# A nanobody against a UPF0342 protein

The surface covered by this nanobody is built from helices, which present aromatic and aliphatic side chains among polar and charged ones. It belongs to the UPF0342 protein HMPREF9707_00361 of Falseniella ignava.

Target sequence: MSDTNIYDTANQLEREIRESSQYNALKEAFERIQANETSKKLFEEFSELNVKLQSQQVSGQEMEEADLEKIQALTEQVGLDELISDLILKEQQMSYLINDLNRVITQPLSDLYHK

Starting nanobody: QVQLVESGGGLVQAGGSLRLSCAVSGRILNNIVVGWFRQAPGKEREFVAGILRFGPVTYVADSAKGRFTISRDNAKNSVYLQMDSLKPEDTALYYCAARNFVLFGGWEPEEDYAYWGQGTQVTVSS

Folding the sequences together gives this model.
């Protein structure tokens, strides 16, 4: 009973997140990027290279100089792209919501450690 | 590798202002986010504000909204934290840090930041 109830509450929270203004703004920002070929290509290229470089960093592999030059150029373009900048802003607003919920969820543990 | 050097800390009266600077140098080309964190005595380090190294996006934590403004000067490779209406509870060691941009990641968790400065002390007297 009690364990099932906590997971039912979690599923309700997930549904409410999907209905939030933060989530829907983020979803719309994604959709705008997918509808613009220039922004879509840039976003995909940046994401793929960023994942590759993060994987290499974690595993201690050497990064290619050409990739380092490319990620610098893509990073500048990403920051200046209006649709991708809007996505980044919406993602931070969504992240703020998640951080607030996490603070509520973890408060019982924080109470034990007097934080 | 990215190097971060903070400056601008000091002692200030409650209600006063300070401007912190973070000089960013080095070769890490995928570190798109620069963040400011602070650690008060006896507390965990917490996120204060973040900014993209390129483009207009900034984000300020609730504890600092309306009082702190984050900005950058790309010609000087510097990020600034303007702190106004300072309170004694703002007393902390302030750190500048850098991380990669990742989709679906918030800027708040300190464990996502790979590069850190040594910190600059801000002390707000009552």
């Amino acid at each position: 009973m009690s364990d099932t109830n906590i997971y039912d509450t979690a599923n309700q929270l997930e549904r409410e997140i999907r209905e939030s203004s933060q989530y829907n703004a983020l979803k719309e920002a994604f959709e705008r990027i997918q509808a613009n070929e220039t922004s879509k290509k840039l976003f995909e290229e940046f994401s793929e290279l960023n994942v590759k470089l993060q994987s290499q960093q974690v595993s201690g592999q050497e990064m290619e100089e050409a990739d380092l030059e490319k990620i610098q150029a893509l990073t500048e373009q990403v920051g200046l792209d209006e649709l991708i900048s809007d996505l980044i802003l919406k993602e931070q607003q969504m992240s703020y919501l998640i951080n607030d919920l996490n603070r509520v969820i973890t408060q019982p543990l924080s109470d034990l450690y007097h934080k | 590798q990215v190097q971060l050097v903070e400056s601008g800390g000091g002692l200030v009266q409650a209600g006063g202002s300070l401007r912190l600077s973070c000089a960013v140098s080095g070769r890490i080309l995928n570190n798109i986010v620069v963040g400011w964190f602070r650690q008060a005595p006896g507390k965990e380090r917490e996120f204060v504000a973040g900014i993209l190294r390129f483009g207009p996006v900034t984000y300020v934590a609730d504890s600092a909204k309306g009082r702190f403004t984050i900005s950058r000067d790309n010609a000087k490779n510097s990020v600034y934290l303007q702190m106004d209406s300072l309170k004694p509870e703002d007393t902390a060691l302030y750190y500048c840090a850098a991380r990669n941009f990742v989709l679906f990641g918030g800027w708040e968790p300190e464990e996502d930041y790979a590069y850190w400065g040594q910190g600059t002390q801000v002390t707000v007297s009552s």

Numbering runs sequentially along each chain. All structures and binding changes described here are computed, and none has been checked by experiment. Each variant is compared with its parent, the best design so far, and mutations always belong to the binder.

## N30S, I32L and L103E

In the binder's CDR1 loop, N30 rests on target I71 and I32 on target T75, while L103 of CDR3 meets target F43. Grafting these mutations onto the parent loosens its predicted grip, and they are dropped. The variant cannot be placed reliably on the target. A carboxylate beside target F43 could be costly, but its effect is not isolated.

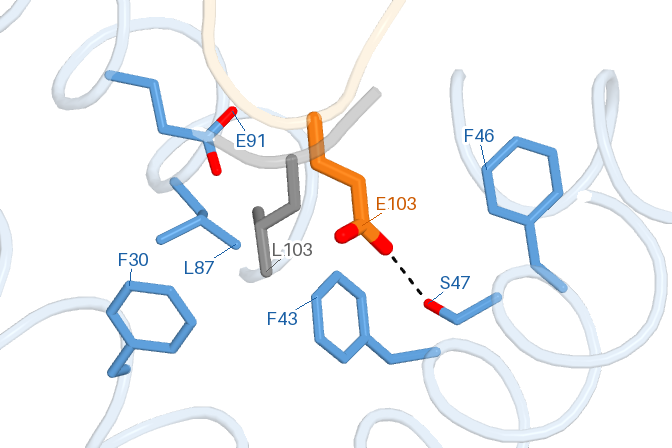
L103E near target F43, F46 and L87, with the old side chain gray, the new one orange and target residues blue. The close-ups each come from a single predicted structure, whose polar contacts are dashed; a bond that most other predictions lack is treated as absent in the text.

## G55Y

G55 of CDR2 only grazes target G79 and L80. Here G55Y lowers predicted binding, so glycine stays. No dependable model of the complex emerges to explain the loss, though a large, rigid ring may fit poorly here.

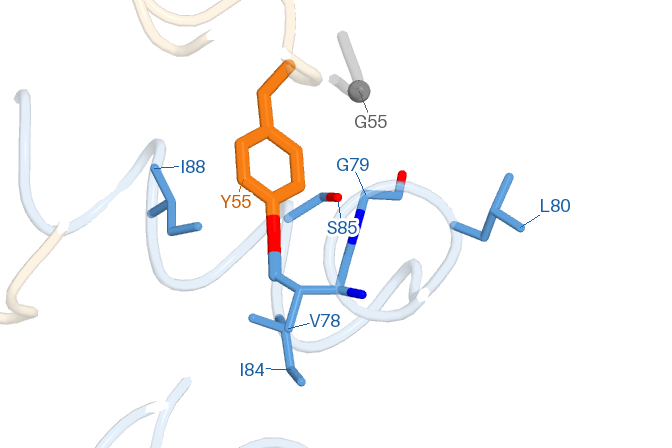
G55Y beside target G79, L80, S85 and I88.

## P56Q, G105T and W107H

Binder P56 lies against target S85, and G105 brushes target E91 and Q92. Binder W107 rests on target Q92 and shares a backbone hydrogen bond with it. With these mutations, the binder is expected to grip the target worse, and the parent stands. The bound arrangement is too uncertain to assign blame to any one change.

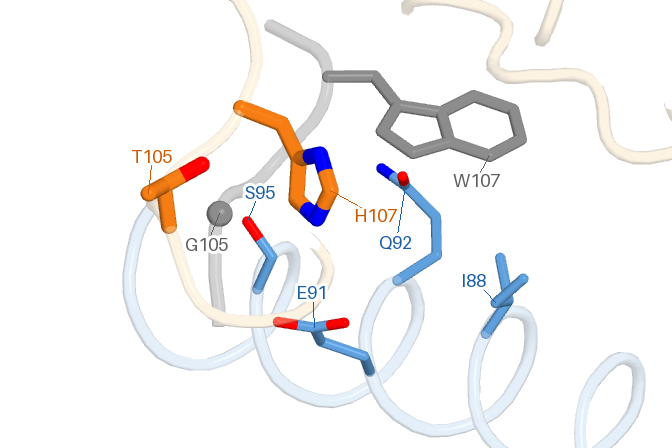
W107H and G105T near target E91, Q92 and S95.

## E108S

Binder E108 forms a hydrogen bond with target S95. Taken alone, the E108S variant is predicted to bind about as tightly as the parent, and it is not retained. Serine touches target Y96 and hydrogen-bonds to target N99, so one polar contact probably substitutes for another.

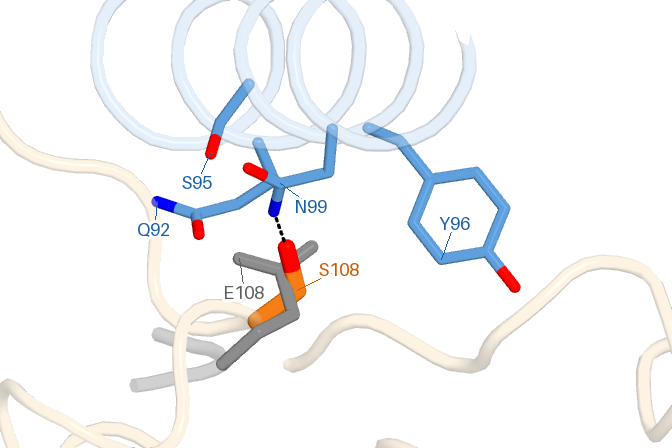
E108S with target S95, Y96 and N99.

## N100L, F101Y and L103F

In CDR3, N100 skims target Q54 and Q57, F101 sits against target F46 and I88, and L103 meets target F43. Once these mutations are introduced, the nanobody becomes a far tighter binder by prediction, and this variant is the new parent.

The binder shifts on the surface. Its L100 lies on target L53 and Q57, while Y101 keeps the old ring's contacts and adds a hydrogen bond to target E91. Its F103 nestles among target F43, F46, S47, I84, L87 and I88. CDR1 gains backbone hydrogen bonds to target Q72, although binder I32, F54 and P56 lose earlier contacts. Better filling of a hydrophobic pocket plausibly contributes, but the gain belongs to the three mutations together.

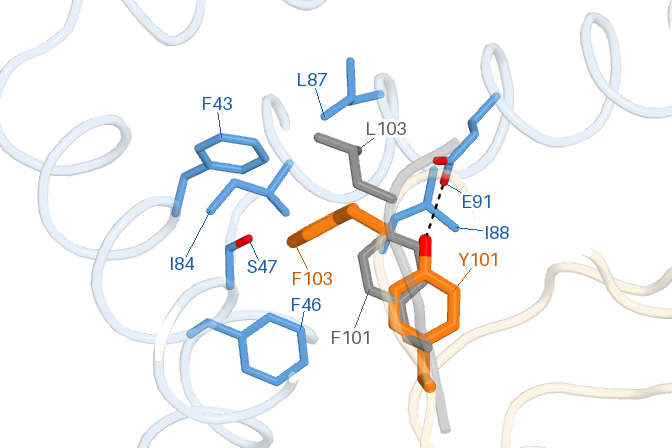
L103F and F101Y among target F43, F46, L87, I88 and E91.

## F54W, T58S and F104S

Binder F54 now contacts target F46, T75, V78 and I88, and T58 has a backbone hydrogen bond with target Q92. Binder F104 leans on target L26 and E91, with a backbone hydrogen bond to the latter. Predicted affinity after these mutations is sharply reduced, and they are discarded.

W54 misses target I88, S58 has no lasting contact, and S104 keeps only the backbone bond. CDR1 also loses contacts. The damage may be cumulative, since all three positions give something up.

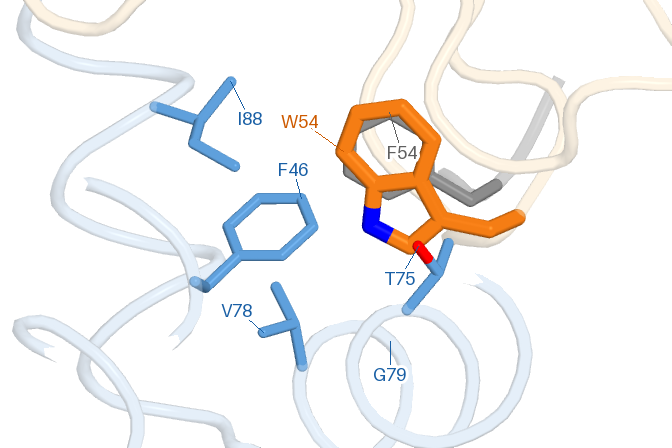
F54W with target F46, T75, V78 and I88.

## F103S

Binder F103 occupies the pocket around target F43, F46, L87 and I88. Grafting F103S onto the parent greatly loosens its computed grip, so phenylalanine stays. Serine offers only a hydrogen bond to target S47, and the binder moves. A small polar group apparently cannot repay the loss of so much buried nonpolar surface.

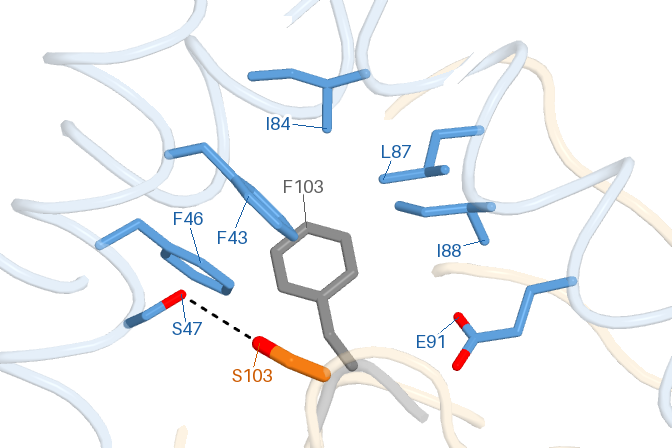
F103S among target F43, F46, S47 and I88.

## F104L

The ring of binder F104 touches target L26 and E91. Here F104L keeps predicted binding roughly steady and is not carried forward. Leucine loses target L26 but preserves both the packing and the backbone hydrogen bond with target E91, suggesting that the ring's extra reach matters little.

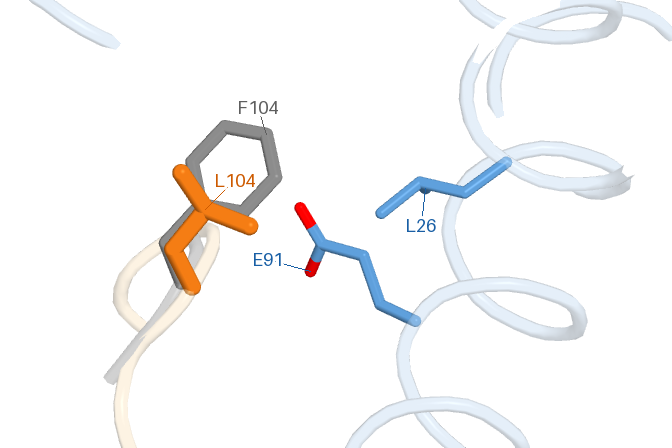
F104L beside target L26 and E91.

## R27H

R27 of CDR1 makes a salt bridge with target E65 and lies along target L68. With R27H, the modelled binder grips the target worse, and arginine is kept. Histidine finds no stable partner, and binder L29 leaves target Q72. Being shorter and mostly uncharged, histidine is probably unable to replace the ion pair.

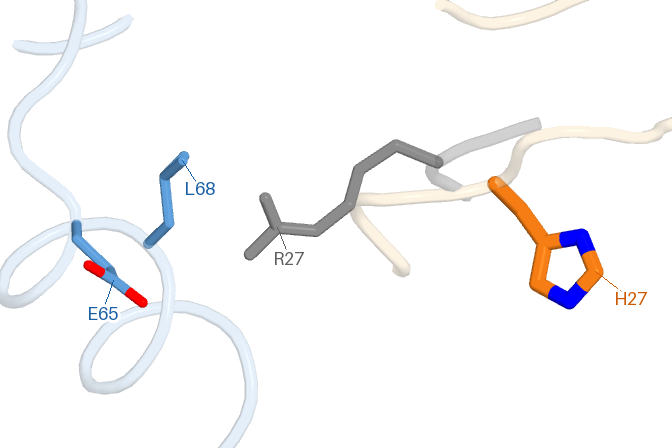
R27H near target E65 and L68.

## V57I, Y101M and E108T

Binder V57 touches target I88, L89 and Q92. Y101 rests on target F46 and I88 and hydrogen-bonds to target E91, while E108 now bonds to target N99. Taken as a whole, this variant is predicted to bind far less tightly than the parent, and it is set aside.

The binder repositions, with I57 against target G79, S85 and I88, M101 against target N50, V51 and Q54, and T108 at target S95 and Y96. CDR1 loses its backbone bonds to target Q72. Removing the tyrosine's ring and hydroxyl is a plausible cause, but the other mutations may share responsibility.

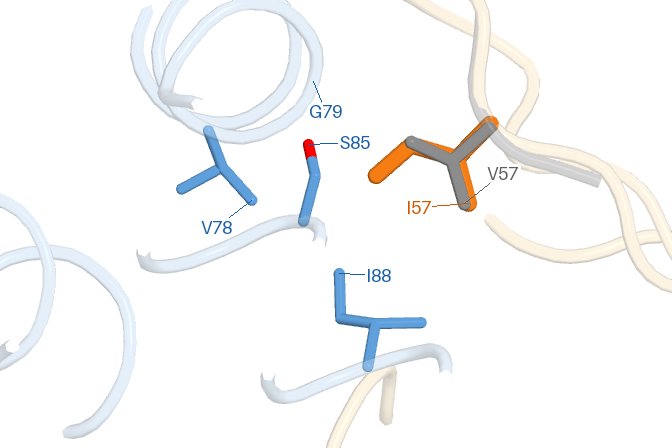
V57I near target G79, S85 and I88, with the old binder laid onto the new pose.

## L100M, Y101S and F103L

Binder L100 covers target L53 and Q57, Y101 spans target F46, I88 and E91, and F103 fills the adjoining pocket. Once these mutations are introduced, the nanobody becomes a much weaker binder in the model, so the parent remains.

The binder shifts, leaving M100 on target L53 and Q54 and S101 scarcely reaching target N50. L103 retains target F43, F46 and I88 but loses the rest of the pocket. Replacing both rings with smaller groups probably leaves this patch poorly filled.

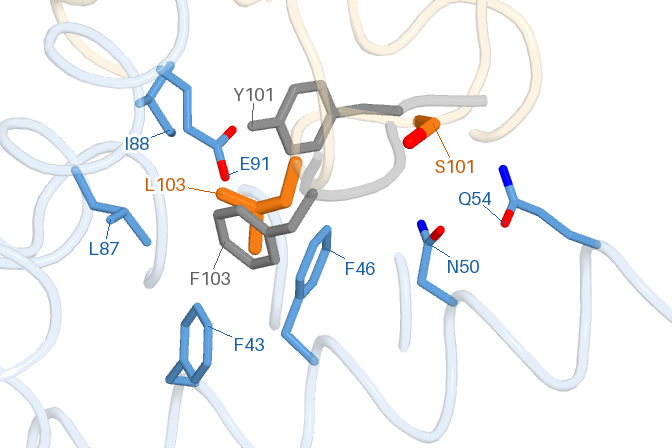
F103L and Y101S with target F43, F46, N50 and I88.

## F103Y

This mutation adds a hydroxyl to binder F103, whose ring reaches target I84, L87 and I88 as well as F43, F46 and S47. Computed affinity after F103Y is greatly reduced, and the mutation is rejected. Tyrosine lies against target F43, S47 and V51, away from the aliphatic part of the pocket. The likely reason is that the pocket offers neither room nor a partner for a buried hydroxyl.

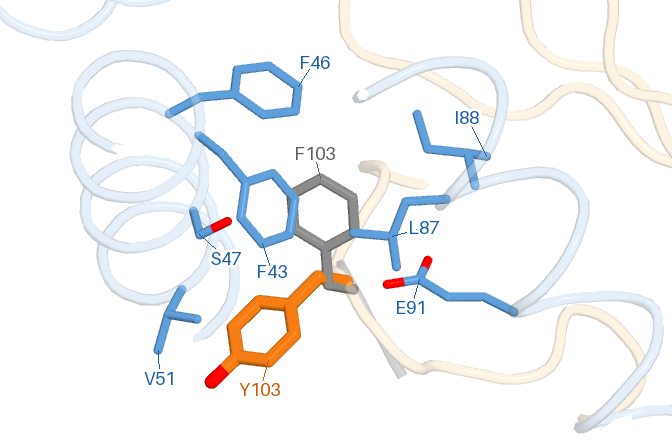
F103Y among target F43, S47, V51 and L87.

## G55L

In the current parent, binder G55 makes no persistent contact. Grafting G55L onto this parent improves its predicted grip, and the variant becomes the parent.

Leucine settles on target S85 and I88. Elsewhere, binder L29, R99 and Y101 gain contacts, while binder I28, N31 and V57 lose some. A branched aliphatic group probably extends the hydrophobic cover over target I88. Tyrosine fared worse here, perhaps because of its shape, although it was tried in a different parent.

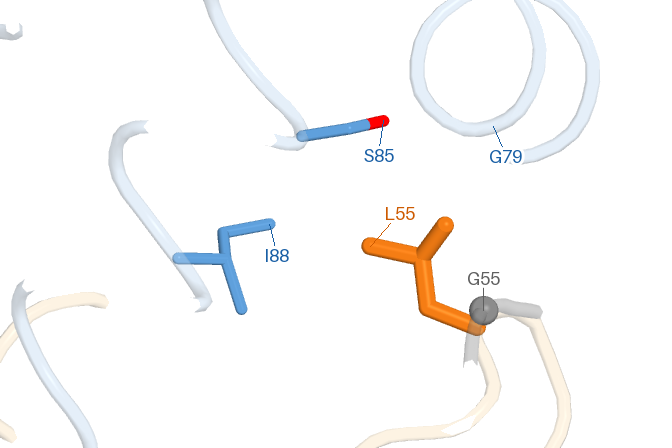
G55L beside target G79, S85 and I88.

## N30R

Binder N30 touches target Q72 and T75, with hydrogen bonds to Q72 that involve each residue's backbone. Here N30R leaves predicted binding about level, and asparagine stays. Arginine keeps the bond from its own backbone, loses the one to the target's backbone, and reaches target E76. These changes may simply cancel.

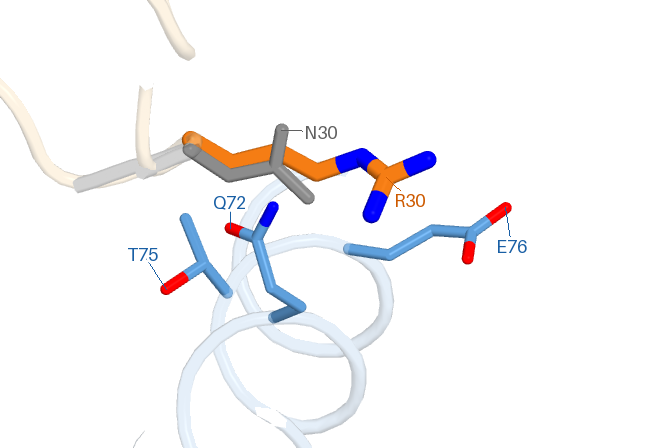
N30R with target Q72, T75 and E76.

## R99N

R99 of CDR3 leans on target Q54. With R99N, the binder is predicted to grip the target worse, and the mutation is dropped. Binder N99 and Y115 hydrogen-bond to target Q57, but binder L29 comes away from target L68, I71 and Q72. The new polar contacts seem not to compensate for this lost CDR1 packing.

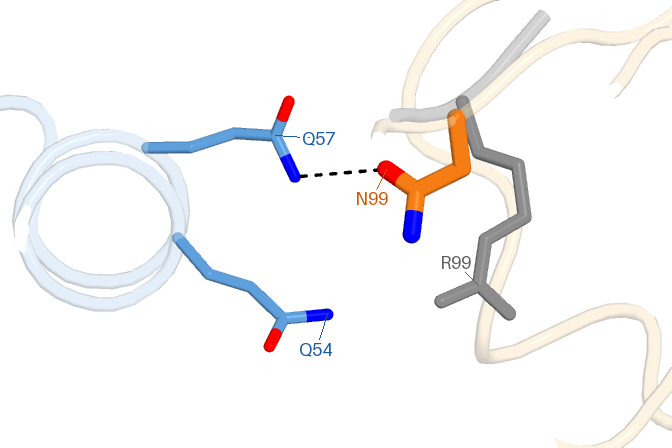
R99N near target Q54 and Q57.

## The resulting design

The best design overall carries G55L, N100L, F101Y and L103F, and is predicted to bind far better than the starting nanobody.

Final sequence: QVQLVESGGGLVQAGGSLRLSCAVSGRILNNIVVGWFRQAPGKEREFVAGILRFLPVTYVADSAKGRFTISRDNAKNSVYLQMDSLKPEDTALYYCAARLYVFFGGWEPEEDYAYWGQGTQVTVSS

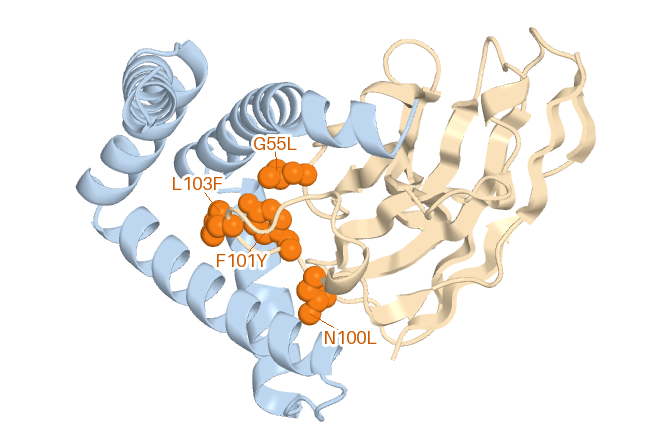
The whole final complex, with the target pale blue, the binder pale orange and side chains that differ from the start as orange spheres.

## What this target wants from a binder

The predictions favor close nonpolar packing on the patch formed by target F43, F46, I84, L87 and I88. The clearest preference is for phenylalanine at binder position 103, where both serine and tyrosine are very costly. Leucine at binder 55 extends this cover. Binder L100, Y101 and F54 also appear well suited, although they were changed only alongside other residues.

Around this core, the models favor binder R27 opposite target E65, and binder R99, which may help keep L29 seated. Binder positions 30, 104 and 108 are more tolerant, accepting arginine, leucine and serine respectively without predicted gain. The changes to avoid are those that put polar groups in the pocket, remove the CDR1 salt bridge, or trade broad packing for isolated hydrogen bonds.